# Mutating a minibinder against a Gordonia methyltransferase domain

The surface covered by the binder had three parts: a helix presenting alanine and arginine side chains, a largely hydrophobic stretch of β-sheet, and a neighbouring loop. It belonged to a methyltransferase domain-containing protein from Gordonia sp., and the sequence used may be just one domain of that protein.

Target: MVAARRRVLESGLYDPVLTAVAERIDPESAVVVDAGSGTGHYLASCLDAAPDALGIGIDLSKYCARATARSHRRALAVVADLWEGIGVRTGAADALLSVFAPRNLGEAARILRPGGRWILVTPRPDHLAQLREPLGMLGIGDDKLARLHDDLTSAGFTVTSADPVTADLTLSAPTAADIAGMGPAGFHRTPDELAAAARSLDPSDRGIPATLDVTVTTAVTPAATGA

Starting minibinder, 89 residues: MKSKEVPLPPEGTTLYVEKGPGKINYILRIGDLVIVKYGETAEEAVKYMKPDLRFAFDALTIEEVSEEEFEEFYQDVKEAFLRLVKELD

Modelled complex:
């Protein structure tokens, strides 16, 4: 799990998304929180973009939390369930990241300072569509972006941008298997089964076409009124 | 990987030292909080941990501590890590 995720992120395949997220960080940020930090690659990229910032990665997996804490000299991590309250103090964060991660709107609004930024990455319906049926990956609902926008505005956020990030990828079979293996809780195949399925997609060893297709959304909390 | 657990106050504090390729990892857990540092010397790595601890107490819902209590805790952590490194050799 941790190893496959690390291989995929270090391969450069998601670099357009890493770059898009890091570009949305205010370089003067002092505190960046990554909710669902995984192996820490997104948090680390944001800390590079904000050279005086300290980072907090939050992940339910103790293995991911340790990887996050190791990912950057200015990162630390918390083992936590995002739905049961984050141990971050009210108003402590200048920026919050949710990259392919569950969203707790109440906690996000609480921990961000007034005028703080929430940067979210969500898949679009075509994201990795070529891999879904062959590798048993879950589908993506058609109305996710509209629902996200409504949820954000109802929680008091102003959505300032919602930009697509797309790329045409050519995957090796091992990389396709790694991507499928790092997927959500609904996946039940062994690494050997995934490897075999991925090899079947590329019988002539010409590479597996795949689509990277996500939305990067920036939302801002209200600025303080007189405070 | 070699490690030693040393519980310290506040409750739920544990320290680990882990020898990896070329560097020693210094791992501090306070409940669910995880801080990992490394350096060329134990003194350097532990020095880098102090700002993270200050940040954690300021930004996270950990035990409220006075300035004096924080400094005492940091010195306890520092001494525990320096001792753990000696025990690896």
């Amino acid at each position: 799990m941790v190893a496959a995720r690390r291989r995929v992120l270090e391969s450069g395949l998601y670099d357009p998304v890493l770059t898009a997220v890091a570009e949305r960080i205010d370089p003067e940020s002092a505190v960046v929180v990554d909710a669902g930090s995984g192996t820490g690659h997104y948090l680390a990229s944001c800390l590079d973009a904000a050279p005086d910032a300290l980072g907090i990665g939050i992940d339910l997996s103790k293995y991911c939390a340790r990887a996050t804490a190791r990912s950057h000299r200015r990162a630390l991590a918390v083992v936590a369930d995002l739905w049961e309250g984050i141990g971050v103090r009210t108003g402590a964060a200048d920026a919050l990241l949710s990259v392919f991660a569950p969203r707790n709107l109440g906690e996000a609004a609480r921990i961000l300072r007034p005028g703080g930024r929430w940067i979210l990455v969500t898949p679009r319906p075509d994201h990795l569509a070529q891999l879904r049926e062959p590798l048993g990956m879950l589908g993506i609902g058609d109305d996710k972006l509209a629902r996200l926008h409504d949820d954000l505005t109802s929680a008091g956020f102003t959505v300032t941008s919602a930009d697509p990030v797309t790329a045409d990828l050519t995957l090796s079979a091992p990389t396709a298997a790694d991507i499928a293996g790092m997927g959500p809780a609904g996946f039940h195949r062994t690494p050997d089964e995934l490897a075999a399925a991925a090899r079947s997609l590329d019988p002539s060893d010409r590479g597996i076409p795949a689509t990277l297709d996500v939305t990067v959304t920036t939302a801002v909390t209200p600025a303080a009124t007189g405070a | 990987m070699k490690s030693k657990e040393v519980p310290l106050p506040p409750e739920g504090t544990t320290l680990y030292v882990e020898k990896g390729p070329g560097k020693i990892n210094y791992i501090l857990r306070i409940g669910d909080l995880v801080i990992v540092k490394y350096g060329e010397t134990a003194e350097e790595a532990v020095k880098y941990m102090k700002p993270d601890l200050r940040f954690a107490f300021d930004a996270l819902t950990i035990e409220e501590v006075s300035e004096e209590e924080f400094e005492e805790f940091y010195q306890d952590v520092k001494e525990a890590f320096l001792r753990l490194v000696k025990e690896l050799d």

All structures and binding effects described here were computed, not measured.

The binder's fourth strand paired with the target strand bearing Ala77 and Val79. Binder Phe55 rested against target Val31, Leu54, Ile56 and Leu76, while binder residues 57 to 61 followed the target loop around Gly87 and Arg89. Each step mutated the template, meaning the best design so far. Mutated positions are always the binder's.

## 1. Glu18→Pro and Ile27→Met

Glu18, on the second strand, formed a salt bridge with target Arg66, which Ile27 on the third strand only grazed. Predicted binding after these mutations was far weaker. The variant could not be placed reliably on the target. Proline removes both the charge and a backbone NH, so it may have disturbed the strand as well as the bridge, though the methionine could also have contributed.

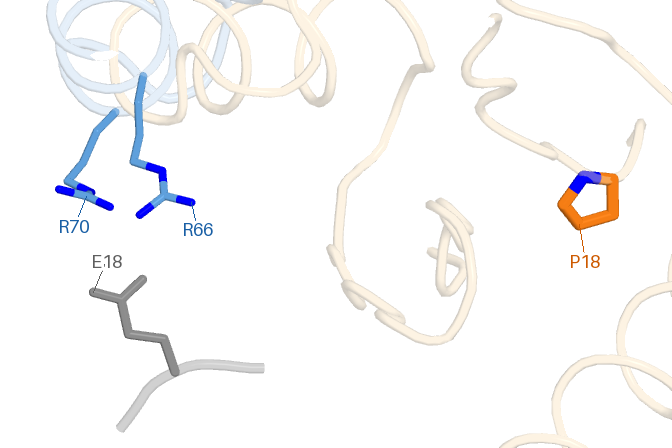
Glu18→Pro laid onto the template's pose near target Arg66 and Arg70, with the old side chain gray, the new one orange and target residues blue. These views use one predicted model apiece and draw its polar contacts as dashes; some don't hold up in repeat predictions, and the text doesn't count them.

## 2. Tyr38→Glu and Thr61→Ala

Tyr38, on the fourth strand, brushed target Arg73. Thr61, in a loop, hydrogen-bonded to the backbone of target Gly87 and lay against Gly87 and Arg89. The variant was predicted to engage the target far more strongly than the template did, and it became the new template.

Glu38 settled against target Ala69 and Arg70, forming a salt bridge with the latter. Ala61 kept the backbone bond to Gly87 but lost the side-chain bond. The pairing with target Val79 also moved from binder Asp32 to Val34. An acid plausibly suited this arginine-rich helix, but neither mutation was tested alone.

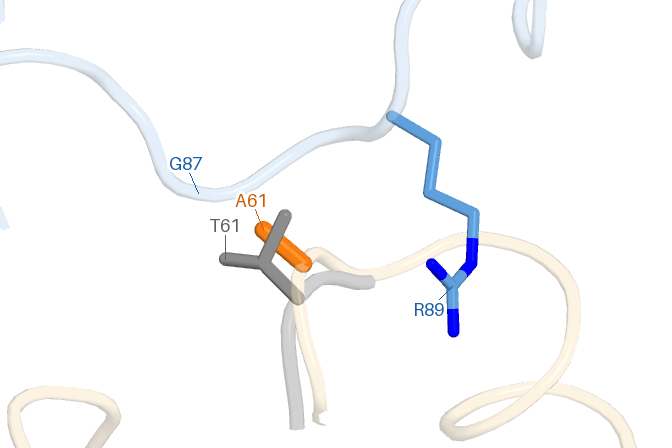
Thr61→Ala beside target Gly87 and Arg89.

## 3. Ala61→Glu

Ala61 sat against target Gly87, joined to it backbone to backbone. Binding-wise, the Ala61→Glu variant was predicted to be impaired.

Glu61 added contacts with target Val88 and Arg89 and a salt bridge to Arg110. However, the Val79 pairing slipped back from binder Val34 to Asp32, and binder Val36 left target Arg66. The longer side chain may have gained local contacts at the expense of the fit along the strand.

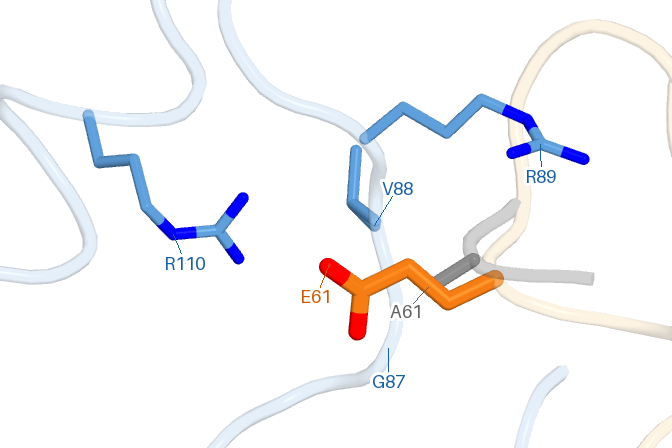
Ala61→Glu with target Gly87, Val88, Arg89 and Arg110.

## 4. Phe57→Val and Leu60→Ile

Phe57, in the first helix, hydrogen-bonded through its backbone to target Arg89. So did Leu60 in the following loop, whose side chain nestled among target Ile56, Val78 and Val88. In the presence of both mutations, modelled binding appeared greatly diminished.

Val57 hardly reached Arg89, and Ile60 retained only Ile56. Binder Lys37 also lost its hold on target Ala75 and Leu76. Both new residues branch at the β-carbon, which may have distorted the end of the helix.

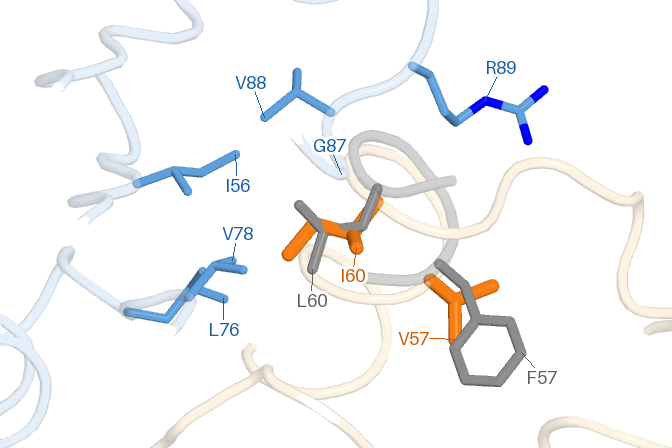
Leu60→Ile and Phe57→Val with target Ile56, Leu76, Val78, Gly87, Val88 and Arg89.

## 5. Glu18→Arg and Lys37→Pro

Glu18 paired with target Arg66. Lys37, on the fourth strand, hydrogen-bonded to the backbone of target Arg73 and Ala75 and leaned on Leu76. Bearing these substitutions, the binder was predicted to bind much less strongly, and no dependable pose emerged. Either could have been responsible: Arg18 would face a like charge, and proline fits poorly in a paired strand.

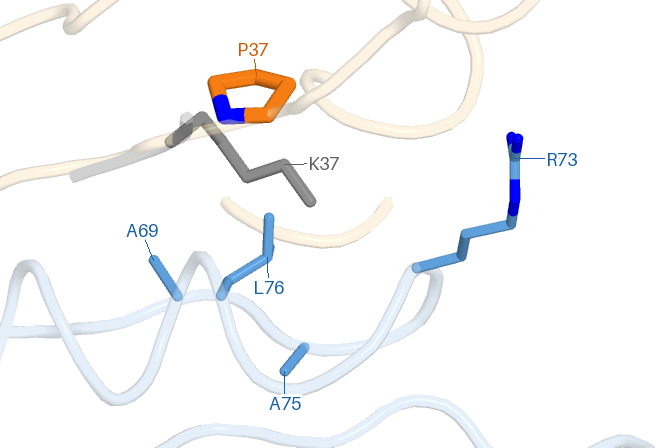
Lys37→Pro near target Ala69, Arg73, Ala75 and Leu76.

## 6. Glu18→Met and Tyr48→Phe

Glu18 supplied the bridge to target Arg66, and Tyr48, in the first helix, lay against target Arg73. For this variant, we expected far weaker binding than the template's. Its position on the target was uncertain. Both mutations stripped polar groups from beside arginines, which probably suited the charged helix poorly.

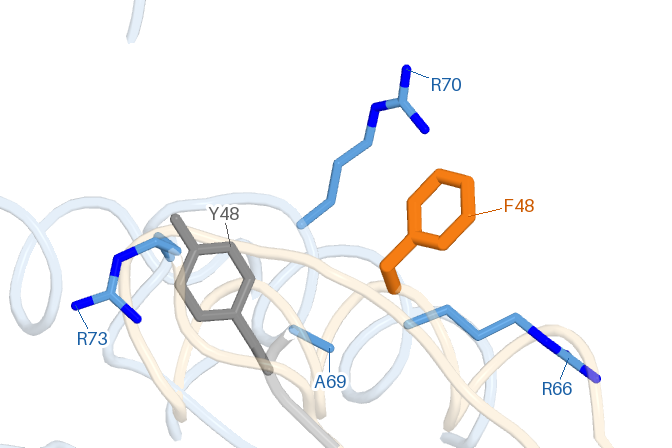
Tyr48→Phe laid onto the template's pose near target Arg66, Ala69, Arg70 and Arg73.

## 7. Ile35→Phe and Ala56→His

Ile35, on the fourth strand, made glancing contact with target Leu76 and Ala77, as did Ala56, in the first helix, with Leu76. Computed binding after the two mutations was much weaker. No trustworthy complex was obtained, so contacts could not explain the loss. Two rings may simply have been too bulky here.

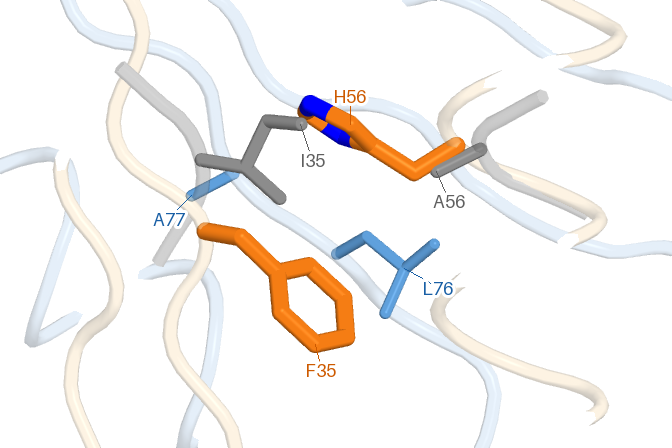
Ile35→Phe and Ala56→His near target Leu76 and Ala77.

## 8. Gly22→Lys and Ala56→Asp

Gly22, in a loop, only skirted target Arg70, and Ala56 lay just within reach of target Leu76. The variant was predicted to engage the target far less strongly than the template did, with no settled binding mode. Losing glycine may have strained the turn, or aspartate may have been costly beside a hydrophobic surface.

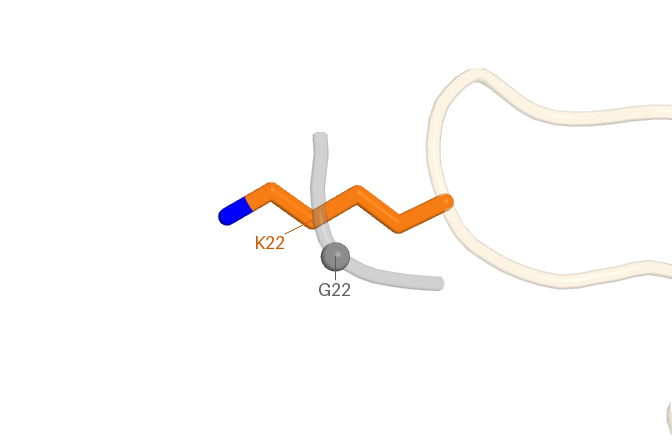
Gly22→Lys, with no target residue close enough to be drawn.

## 9. Ile35→Ala and Leu60→Val

Ile35 lightly touched target Leu76 and Ala77, while Leu60 spanned target Ile56, Val78 and Val88. Binding-wise, the variant was modelled as severely impaired.

Val60 kept Val78 and the backbone bond to Arg89 but lost Ile56 and Val88. Ala35 remained marginal, and the Val79 pairing reverted to binder Asp32. Valine was probably too short for the patch, although trimming Ile35 may also have loosened the binder.

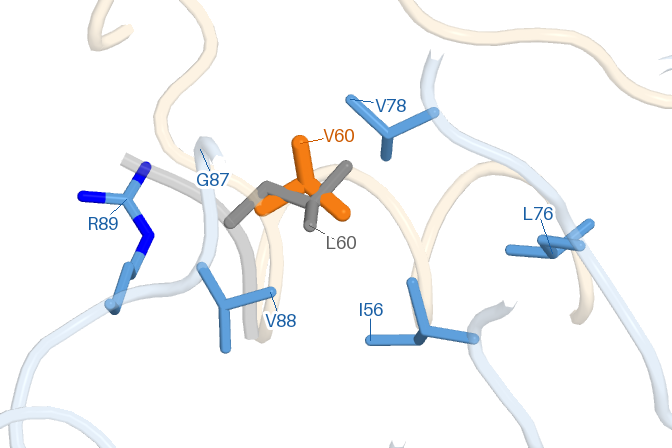
Leu60→Val with target Ile56, Leu76, Val78, Gly87, Val88 and Arg89.

## 10. Lys37→Phe and Ala61→Ser

Lys37 bonded to the backbone of target Arg73 and Ala75 and touched Leu76, and Ala61 adjoined target Gly87. In the presence of these mutations, predicted binding appeared enhanced, and both were carried forward.

Phe37 gave up the hydrogen bonds but stayed against Leu76, a natural partner for a nonpolar ring. Ser61 restored a side-chain bond to the Gly87 backbone, with less bulk than the original threonine. Elsewhere, binder Asp52 gained a salt bridge to target Arg73, and binder Lys23 met target Arg70. The credit could not be divided between the mutations.

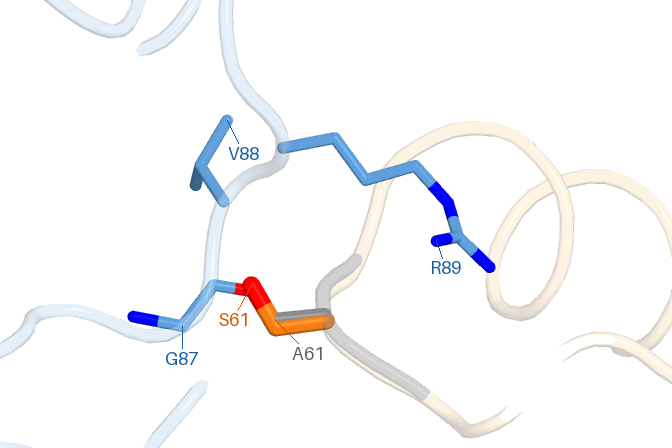
Ala61→Ser beside target Gly87, Val88 and Arg89.

## 11. Ala59→Met and Ile62→Glu

Ala59, ending the first helix, and Ile62, in the loop beyond, each hydrogen-bonded through the backbone to target Arg89. Bearing the two substitutions, the binder was expected to bind much less strongly.

Met59 kept its bond and reached target Val31, Ile56 and Ala92, but Glu62 made no lasting contact. Binder Phe57 lost Arg89, and Leu60 lost target Ile56. Methionine may have crowded out Leu60, or glutamate may have unsettled the loop.

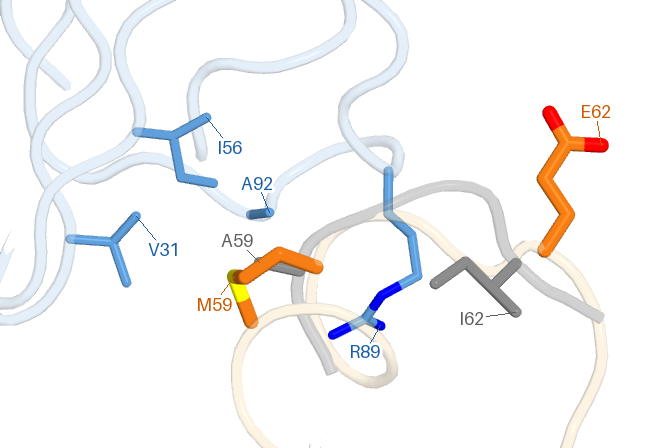
Ala59→Met and Ile62→Glu with target Val31, Ile56, Arg89 and Ala92.

## 12. Glu72→Arg

Glu72, in the second helix, had no persistent contact with the target. For the Glu72→Arg variant, we expected binding about on par with the template's, and the template was kept. Arg72 found no partner either, so the position probably lay too far from the interface for its charge to matter.

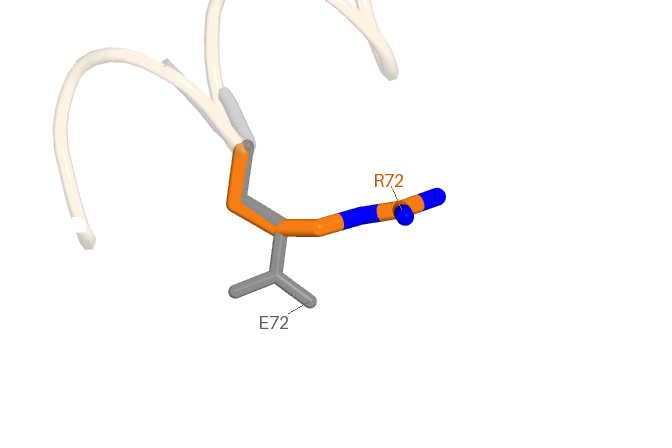
Glu72→Arg, with no target residue near enough to be shown.

## 13. Glu38→Thr

Glu38 rested on target Ala69 and Arg70 and formed a salt bridge with Arg70. Predicted binding after Glu38→Thr was stronger, and this variant became the template.

Thr38 still touched both residues but exchanged the bridge for a hydrogen bond to the Ala69 backbone. Binder Asn25 picked up a bond to Arg70, while binder Val36 lost target Ala65. The charge was therefore dispensable. A short, polar, strand-favoring residue seemed to fit the helix better.

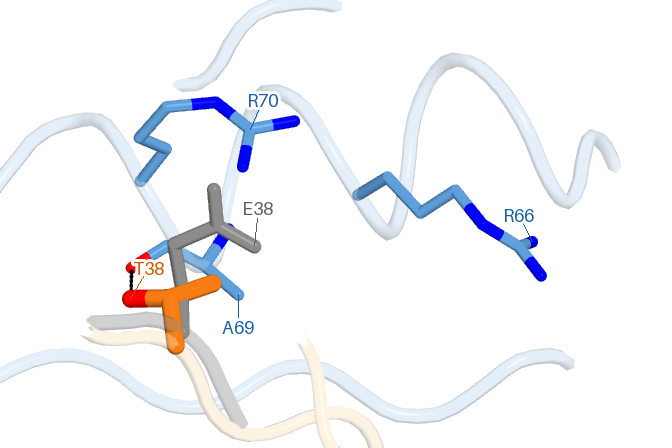
Glu38→Thr beside target Arg66, Ala69 and Arg70.

## 14. Ala59→Glu and Leu60→Ile

Ala59 and Leu60 both held target Arg89 through their backbones, and Leu60 also contacted target Ile56, Val78 and Val88. The variant was predicted to engage the target far less strongly than the template did, and its placement was unreliable. Glutamate would put a charge near hydrophobic residues, and isoleucine may again have been the wrong shape.

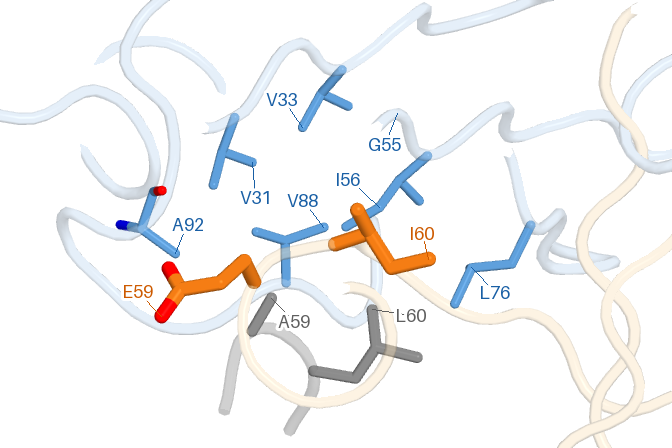
Leu60→Ile and Ala59→Glu laid onto the template's pose near target Val31, Val33, Gly55, Ile56, Leu76, Val88 and Ala92.

## 15. Glu18→Gln and Asn25→His

Glu18 lay against target Arg66 in a salt bridge, and Asn25, on the third strand, hydrogen-bonded to target Arg70. Binding-wise, the variant was computed to be impaired.

Gln18 kept only a neutral hydrogen bond to Arg66. His25 touched both arginines without bonding to them, and binder Thr38 lost its bond to target Ala69. The weakened polar network probably explained the decline.

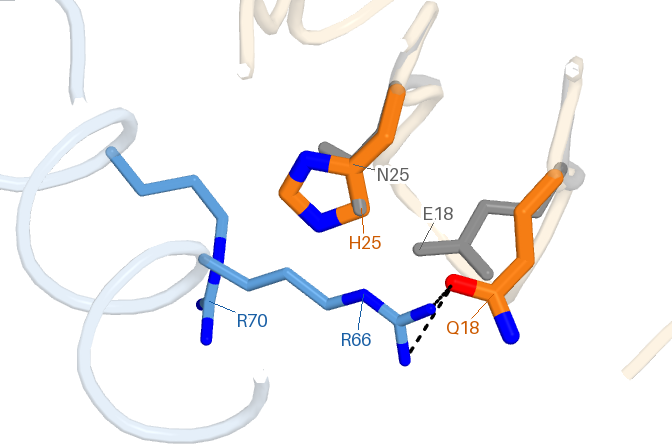
Asn25→His and Glu18→Gln beside target Arg66 and Arg70.

## What the target wants from a binder

The best design came from step 13 and differed from the start by Lys37→Phe, Tyr38→Thr and Thr61→Ser. Its interface was modelled with confidence, and its predicted binding was far stronger than the starting design's.

Final minibinder: MKSKEVPLPPEGTTLYVEKGPGKINYILRIGDLVIVFTGETAEEAVKYMKPDLRFAFDALSIEEVSEEEFEEFYQDVKEAFLRLVKELD

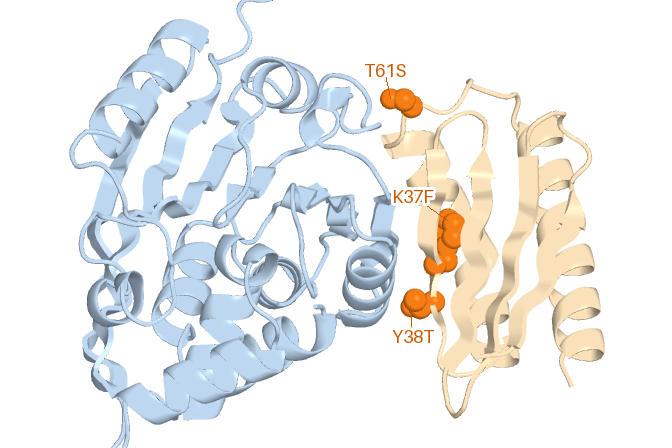
The final complex, with the target pale blue, the binder pale orange and side chains that differ from the start as orange spheres.

Along the target helix, the predictions favored acidic and polar partners: binder Glu18 for Arg66, Asn25 for Arg70, and Asp52 with Tyr48 for Arg73. Threonine outperformed glutamate at binder position 38, beside target Ala69.

On the sheet, they favored binder Val34 and Val36 pairing with target Val79 and Ala77, with Phe37 and Phe55 covering the nonpolar surface around target Leu76. Binder Leu60 spanned target Ile56, Val78 and Val88. At the target loop, backbone bonds from binder residues 57 to 62 held Gly87 and Arg89, binder Glu64 bridged to Arg89, and a small residue such as serine suited position 61.

The predictions argued against glutamate at binder position 61. They also disfavored proline in the strands, loss of the acid at 18, β-branching at 60, and bulk or charge at 56 and 59, though all of these were tested only alongside other mutations. Extra contacts or a new salt bridge did not improve predicted binding when the strand pairing or the grip on the loop gave way.